At the middle of this site sits an isoleucine on a helix of the target, an oily side chain with an aspartate close by on either side. A binder helix lying here therefore has to offer grease and positive charge within a few residues of each other. The target is a nucleotidyltransferase domain-containing protein from Desulfurococcaceae, and the binder is a minibinder of 65 residues. Everything said below about contacts or binding is a structure prediction model's opinion of the interface, computed and never measured at the bench.

Target sequence: MEKLELLKRWREFSLIVAKAAKEILRDSLKAVYVVGSIAEGKATVYSDIDIAIVVNSIELKNIDVAIDIKLKAEELGLPINTPLDIKIITEDEFRKYLGKIYRKAIEIQIDGKQQLSEHL

Starting binder sequence: PSPAEQREIAELQVLIPQLERELAMNQRIFAGLRKSDRAFDKTLFEVKRLQKLIPRLKRRLAALQ

Co-folded model of the target and the binder:
């Protein structure tokens, strides 16, 4: 699959990653955002899907957690060659980054879909 | 094996050697990197991911055969 075709499907793939993050992190997961060039509407064929995973504990900021999330996402259907960049950050870091290195952030709604199936 | 399992076997037999070559390449690149290098984190991520993924796929392939 061409990289451009993978980038066009960023909403689908970011949702898979968010579901994988929820399975691994459970209540420690606070939010999932797409950031970077996709969020800013400036993506090119060379862009990655930049995902910020917001957690409630700094102890969860480690490379092994990010790896496990990507591996779970691949198990859930994420193509192995998806141009994906996963960063785990704290709520405090997200607040500091928003409007700076995260000029725009698009929240990925997992629980909204679950809440919609329950009440809307 | 079912027809779906037969397709998975064939896919794994192509994919696993490809990922092994990618791991070897990333390991060679990583061996030349310092912690301050821009590529350090991404290359380490790929080495560690492939080191976990490849054995899992090999176990899946063995279970299907």
């Amino acid at each position: 699959m061409e990289k451009l075709e993978l980038l066009k499907r960023w909403r689908e793939f970011s949702l898979i990653v968010a579901k994988a993050a929820k399975e691994i992190l459970r209540d420690s997961l606070k939010a999932v955002y797409v950031v970077g060039s996709i969020a800013e509407g400036k993506a090119t064929v060379y862009s990655d899907i930049d995902i910020a995973i917001v957690v409630n504990s700094i102890e969860l900021k480690n490379i092994d957690v990010a790896i496990d999330i990507k591996l779970k996402a691949e198990e859930l259907g994420l193509p192995i060659n998806t141009p994906l960049d996963i960063k785990i950050i704290t709520e405090d870091e997200f607040r500091k980054y928003l409007g700076k290195i995260y000029r725009k952030a698009i929240e990925i709604q997992i629980d909204g879909k679950q809440q919609l199936s329950e009440h809307l | 094996p079912s027809p779906a399992e037969q397709r998975e076997i064939a896919e794994l037999q192509v994919l696993i050697p490809q990922l092994e070559r990618e791991l070897a390449m990333n390991q060679r690149i990583f061996a030349g990197l310092r912690k301050s290098d821009r590529a350090f984190d991404k290359t380490l991520f790929e080495v560690k991911r492939l080191q976990k993924l490849i054995p899992r796929l090999k176990r899946r392939l063995a279970a299907l055969q």

That central isoleucine is the target's Ile67, with Asp64 and Asp68 beside it. The same target helix carries Ile63, Ala66, Lys70, Leu71 and Glu74, and two loop residues, Asp48 and Ile80, complete the site. The binder met it with its second helix. In the starting model, the binder's Phe45 covered Ile63, Ala66, Ile67 and Lys70, Leu44 lay against Ile63, and Leu53 reached Leu71 and Ile80. Around this greasy strip, the binder's Lys42, Lys48 and Lys52 paired with the target's Asp48, Asp64 and Asp68, while the binder's Glu46 paired with Lys70 and Arg49 with Glu74.

Trial 1 put glycine in place of Phe45 and leucine in place of Arg56. After these two mutations, the binder was predicted to hold on to the target far more loosely than the parent sequence, here the starting design, did. Phe45 had filled the space over Ile63, Ala66, Ile67 and Lys70, whereas Arg56 had only grazed Leu71 and Glu75. The model could no longer place the variant with confidence. Glycine has no side chain to cover that oily patch, which probably mattered, though the two mutations were not separated. The parent sequence stayed as it was.

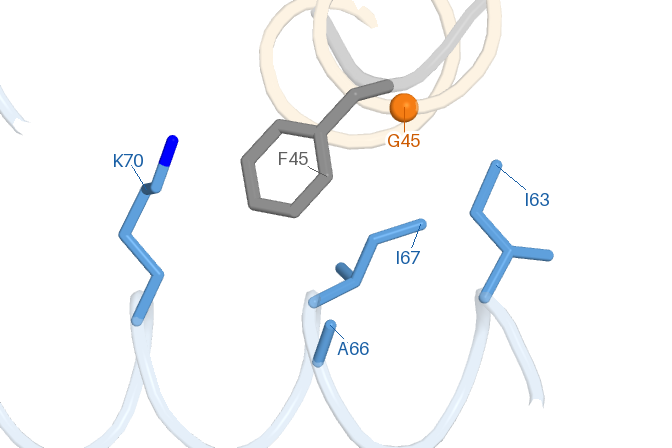
Close-up of glycine in place of the binder's Phe45, with the old side chain in gray, the new residue in orange and the target's Ile63, Ala66, Ile67 and Lys70 in blue. Each close-up shows one of several predicted models, with close polar atoms joined by dashes; a bond that most other predictions lack is treated as absent in the text.

Trial 2 tested leucine in place of Arg49 together with asparagine in place of Lys52. Introduce this pair and what you got was, by prediction, a large decline in binding. Arg49 had bridged to the target's Glu74 and lain along Ile67, Lys70 and Leu71; the leucine kept only Lys70 and Leu71. Asparagine still touched Leu71 but lost the salt bridge to Asp68. Two charge pairings vanished at once, a likely cause, and the trial cannot say which loss weighed more. Neither mutation was kept.

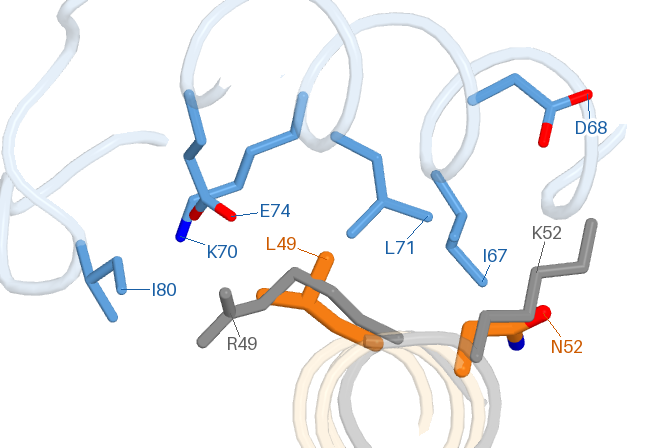
Close-up of leucine in place of the binder's Arg49 and asparagine in place of Lys52, near the target's Ile67, Asp68, Lys70, Leu71, Glu74 and Ile80.

Trial 3 placed arginine at Lys52 and isoleucine at Arg56. The complex between the target and this double variant was predicted to bind more tightly than the parent sequence. Arginine kept the salt bridge to the target's Asp68 and the contact with Leu71, and added one with Ile67. Isoleucine 56 made no steady contact with the target, replacing an arginine that had made hardly any. Elsewhere, the binder's Leu19, on its first helix, now reached Ile80. Arginine's longer side chain may explain the extra contact, but the gain belongs to the pair. Both mutations were carried forward into a new parent sequence.

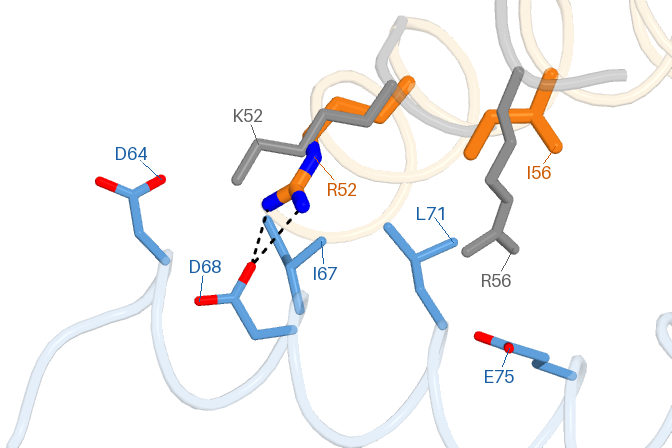
Close-up of arginine in place of the binder's Lys52 and isoleucine in place of Arg56, near the target's Asp64, Ile67, Asp68, Leu71 and Glu75.

Trial 4 combined alanine in place of Leu44 with glutamate in place of Lys48. Our model estimated that the combination greatly diminished binding. Leu44 had lain against the target's Ile63, which alanine could only brush. Lys48 had bridged to Asp64 while resting on Ile63 and Ile67; glutamate kept Ile67 but brought a second negative charge up to Asp64. That repulsion probably hurt, and the shortened side chain at 44 may have added to it. The parent sequence was unchanged.

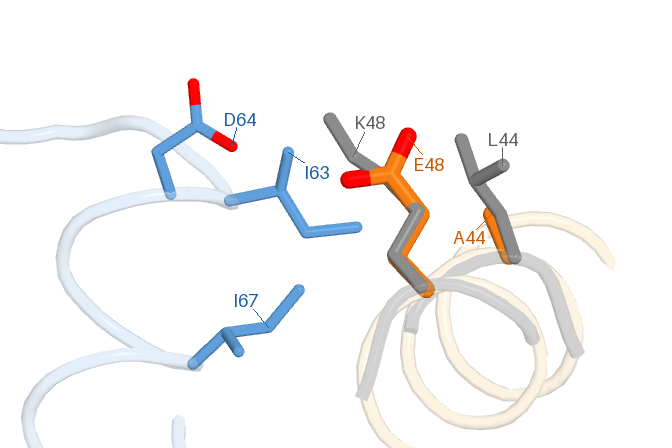
Close-up of glutamate in place of the binder's Lys48 and alanine in place of Leu44, near the target's Ile63, Asp64 and Ile67.

Trial 5 introduced tyrosine twice, in place of Lys42 and of Arg52. After these mutations, the binder was predicted to hold on to the target far more loosely than the parent sequence did. Lys42 had bridged to the target's Asp48, and Arg52 to Asp68 while also covering Ile67 and Leu71. The variant had no reliable modelled placement, so its new contacts are unknown. Tyrosine carries no positive charge to answer either aspartate, a plausible reason for the fall. Both mutations were dropped.

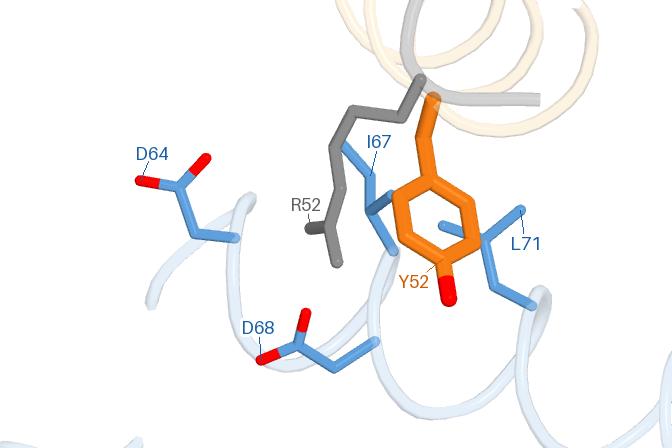
Close-up of tyrosine in place of the binder's Arg52, with the variant laid onto the earlier design's pose, near the target's Asp64, Ile67, Asp68 and Leu71.

Trial 6 changed one residue, with aspartate in place of Arg52. Introduce it and what you got was, by prediction, a large decline in binding. The arginine had joined a salt bridge to the target's Asp68 with contacts on Ile67 and Leu71. For the aspartate variant, the model gave no trustworthy arrangement. Putting a negative charge where a positive one had faced Asp68 would be expected to repel, and here no second mutation clouds the reading. Arg52 stayed.

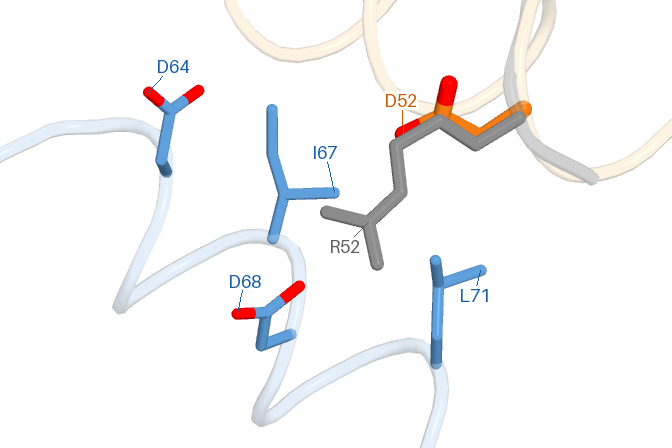
Close-up of aspartate in place of the binder's Arg52, near the target's Asp64, Ile67, Asp68 and Leu71.

Trial 7 set lysine in place of Arg52 and lysine in place of Leu53. The complex between the target and this variant was predicted to bind less tightly than the parent sequence, a plain loss but not one of the largest. Lysine 52 kept the bridge to the target's Asp68 and the contact with Leu71, giving up Ile67. Lysine 53 still touched Leu71 and Ile80 and even gained a salt bridge to Glu74. A charged side chain in an oily spot may have cost more than that bridge returned. The parent sequence stood.

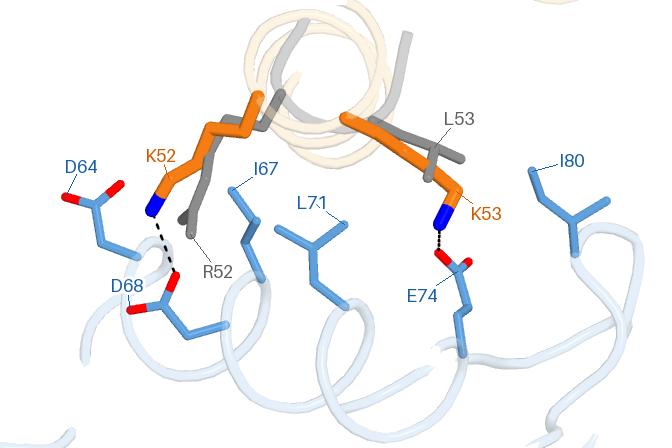
Close-up of lysine in place of the binder's Arg52 and of Leu53, near the target's Asp64, Ile67, Asp68, Leu71, Glu74 and Ile80.

Trial 8 tried methionine in place of Phe45, alone. Our model estimated that this mutation greatly diminished binding. Methionine still covered the target's Ile63, Ala66 and Ile67, but the contact with Lys70 was gone, as was the one between the binder's Leu19 and Ile80. Methionine is oily but lacks a flat aromatic ring, which may be what this spot rewards. Phe45 remained.

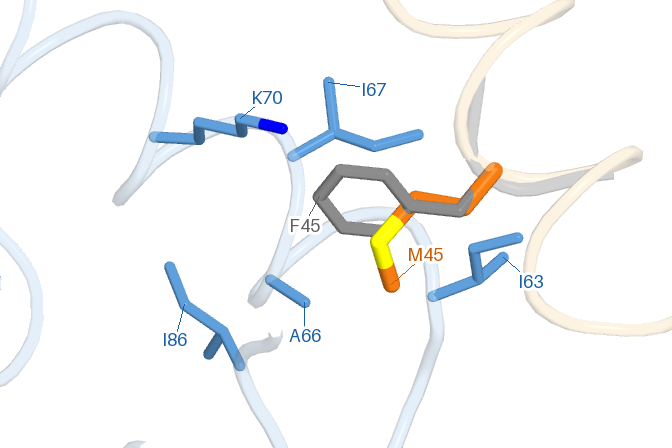
Close-up of methionine in place of the binder's Phe45, near the target's Ile63, Ala66, Ile67, Lys70 and Ile86.

Trial 9 paired that same methionine at Phe45 with tyrosine in place of Arg52. After the two mutations, the binder was predicted to hold on to the target far more loosely than the parent sequence did. This time neither residue could be placed with confidence. The methionine had already been costly by itself, and the tyrosine removed the positive charge facing the target's Asp68, so both may have contributed. Neither was carried forward.

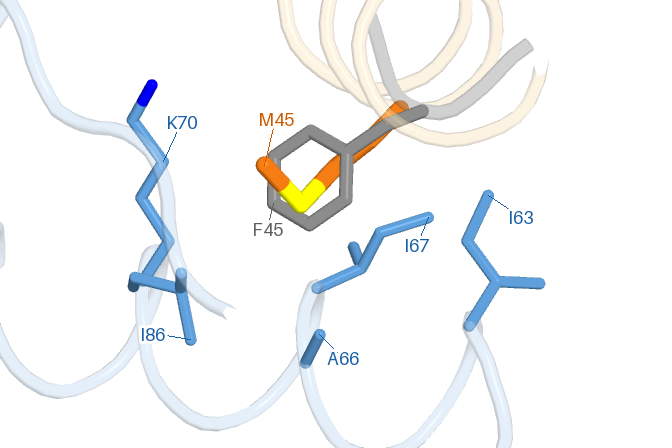
Close-up of methionine in place of the binder's Phe45, from the variant that also changed Arg52, near the target's Ile63, Ala66, Ile67, Lys70 and Ile86.

Trial 10 returned to the same position, with valine in place of Phe45. Introduce it and what you got was, by prediction, a large decline in binding. Valine touched the target's Ile63 and Ile67 but no longer reached Ala66 or Lys70. It is oily like phenylalanine but much smaller, so it probably left part of the patch uncovered. Phenylalanine stayed in the parent sequence.

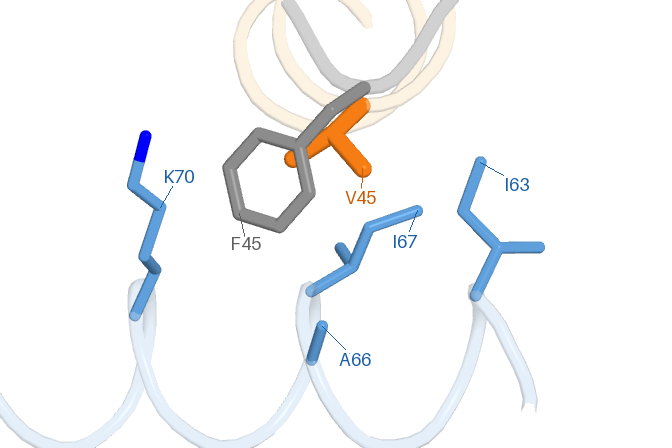
Close-up of valine in place of the binder's Phe45, near the target's Ile63, Ala66, Ile67 and Lys70.

Trial 11 joined glutamate in place of Arg52 to methionine in place of Leu53. The complex between the target and this variant was predicted to bind far less tightly than the parent sequence. Arg52 had bridged to the target's Asp68, and Leu53 had rested on Leu71 and Ile80; no dependable placement emerged for their replacements. Glutamate would set negative against negative at Asp68, the likelier problem, while the share due to methionine stays open. Both mutations were set aside.

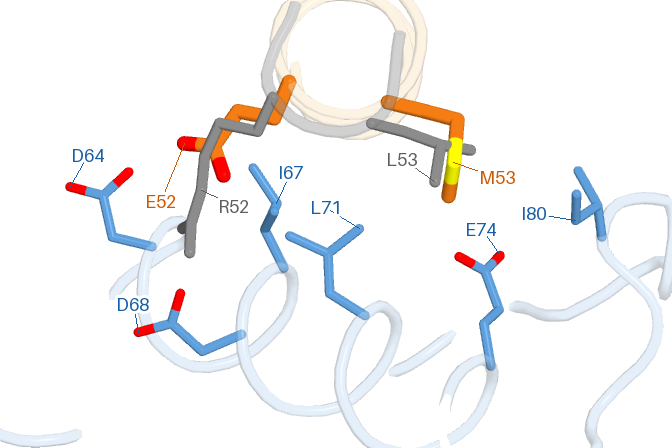
Close-up of glutamate in place of the binder's Arg52 and methionine in place of Leu53, near the target's Asp64, Ile67, Asp68, Leu71, Glu74 and Ile80.

Trial 12 brought in glutamate for Asp41 and asparagine for Leu53. Our model estimated that the pair greatly diminished binding. Asp41 had barely met the target's Ile63, and its replacement kept the same charge. Leu53 had covered Leu71 and Ile80, and asparagine is polar, a poor match for two oily neighbors. That makes position 53 the likelier source, but the model offered no firm placement and the mutations were not tested apart. The parent sequence did not change.

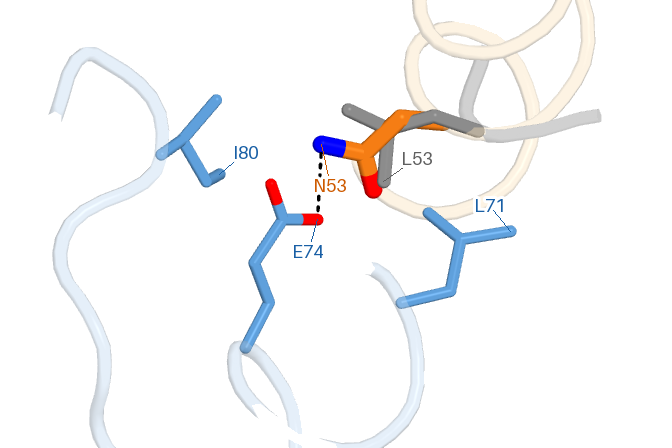
Close-up of asparagine in place of the binder's Leu53, near the target's Leu71, Glu74 and Ile80.

Trial 13 moved to the binder's first helix, with valine in place of Leu19. After this mutation, the binder was predicted to hold on to the target about as tightly as the parent sequence did. Leu19 had touched the target's Ile80, and the shorter valine made no steady contact at all. Losing that touch cost nothing noticeable, which suggests that it contributed little. With no gain to carry forward, leucine stayed.

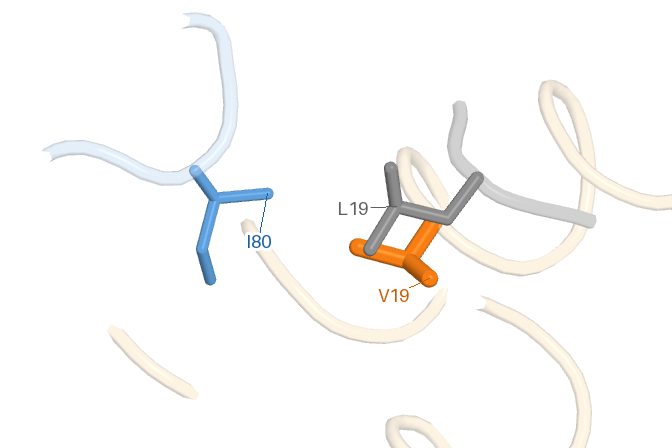
Close-up of valine in place of the binder's Leu19, near the target's Ile80.

Trial 14 put histidine in place of Leu57. Introduce it and what you got was, by prediction, a large decline in binding. Leu57 had rested against the target's Ile80; histidine only skimmed it, and the binder's Leu19 lost its touch on Ile80 too. Histidine is more polar than leucine and probably suits an isoleucine less well. Leu57 was retained.

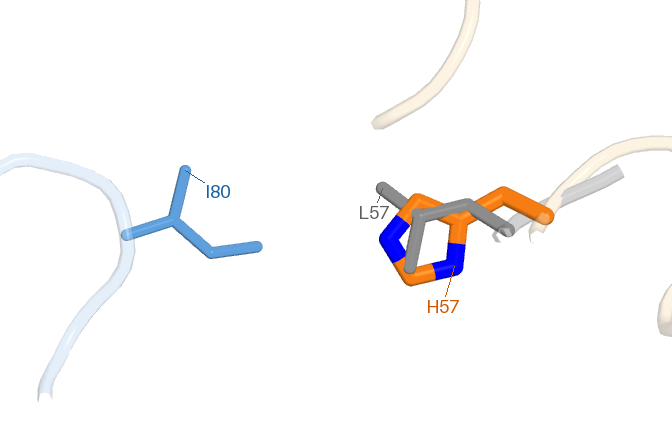
Close-up of histidine in place of the binder's Leu57, near the target's Ile80.

Trial 15 put tyrosine in place of Arg49. The complex between the target and this variant was predicted to bind more tightly than the parent sequence. The arginine had bridged to the target's Glu74, but it also sat close to Lys70, a like charge. Tyrosine gave up the bridge for a hydrogen bond to Glu74 and lay against Ile67, Lys70, Leu71 and Glu74. Removing the repulsion while adding an aromatic surface may account for the gain, which came even though Leu19 lost its contact with Ile80. Tyrosine 49 joined the parent sequence.

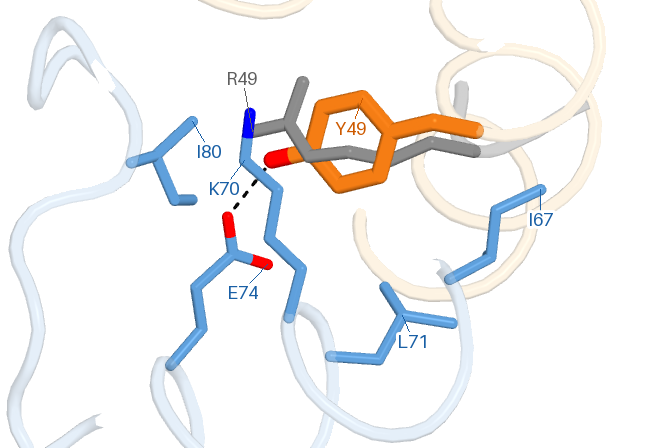
Close-up of tyrosine in place of the binder's Arg49, near the target's Ile67, Lys70, Leu71, Glu74 and Ile80.

Trial 16 exchanged one positive residue for another at two places, arginine for Lys35 and lysine for Arg52. Our model estimated that the pair did not noticeably change binding. Position 35, in a loop, had no steady contact with the target before or after. Lysine 52 kept the salt bridge to Asp68 and the contact with Leu71, losing only Ile67. The retained charge probably explains the tolerance. The parent sequence was left alone.

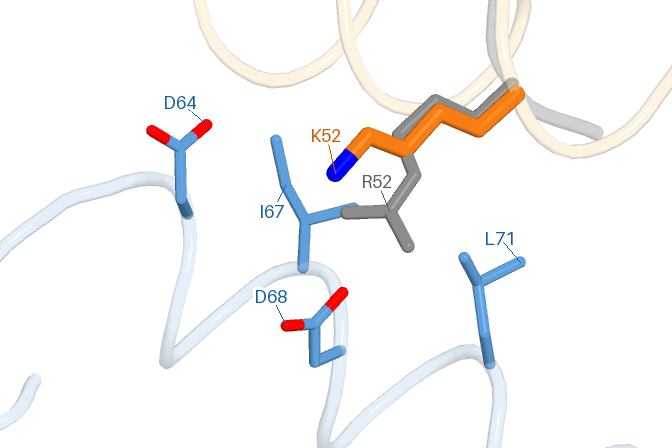
Close-up of lysine in place of the binder's Arg52, near the target's Asp64, Ile67, Asp68 and Leu71.

Trial 17 set arginine in place of Phe45 and glutamine in place of Arg52. After these mutations, the binder was predicted to hold on to the target far more loosely than the parent sequence did. Arginine 45 kept Ile63, formed a salt bridge to the target's Asp85 and used its side chain to hydrogen-bond the backbone of Ile86, but it left Ala66, Ile67 and Lys70. Glutamine 52 kept Leu71 and lost the bridge to Asp68. The new polar contacts apparently did not repay the lost oily cover and charge. Both mutations were rejected.

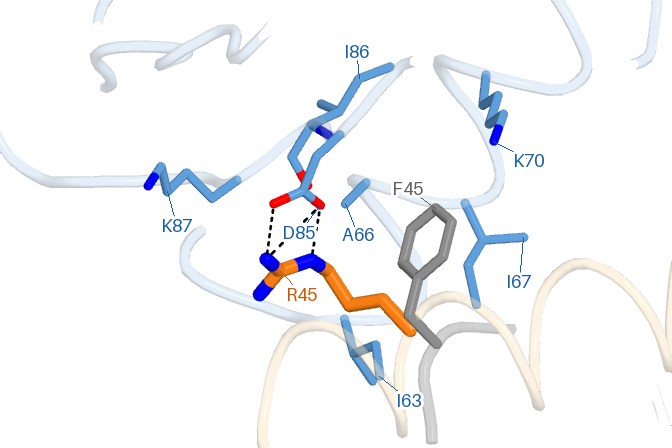
Close-up of arginine in place of the binder's Phe45, near the target's Ile63, Ala66, Ile67, Lys70, Asp85, Ile86 and Lys87.

The best design overall was therefore the variant from trial 15, which differs from the start by arginine at 52, isoleucine at 56 and tyrosine at 49. It was predicted to bind far better than the starting design, with a confidently modelled interface.

Final binder sequence: PSPAEQREIAELQVLIPQLERELAMNQRIFAGLRKSDRAFDKTLFEVKYLQRLIPILKRRLAALQ

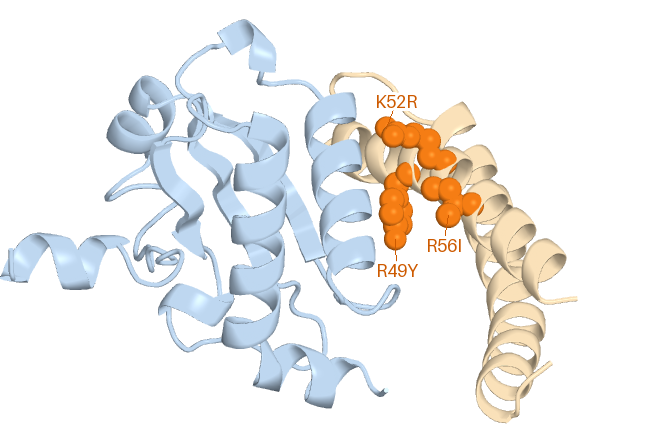
The whole final complex, with the target in pale blue, the binder in pale orange and the side chains that differ from the start as orange spheres.

For this target, the predictions favor a binder helix with an oily center and positive charges set to meet the aspartates. Position 45 was the most demanding: phenylalanine covered Ile63, Ala66, Ile67 and Lys70, and methionine or valine alone each brought a large predicted loss. Glycine and arginine fared as badly, though in company with other mutations. Position 52 favors a positive charge facing Asp68. Arginine and lysine looked nearly interchangeable there, aspartate alone was very costly, and every other uncharged or negative replacement came in a variant that fell far behind.

Position 49 favors tyrosine, which can meet Ile67, Leu71 and Glu74 without crowding Lys70 with a like charge. Leucine at 57 suits Ile80, and histidine did not replace it well. Leucine at 53, and probably at 44, also looks worth keeping, as does lysine at 42 opposite Asp48 and at 48 opposite Asp64, but these four were only ever changed alongside other residues. The contact from position 19 seems dispensable, and the part played by isoleucine 56 remains unresolved. Above all, the predictions advise against negative charge near Asp64 or Asp68, and against trading the oily cover over Ile67 for new polar contacts at its edge.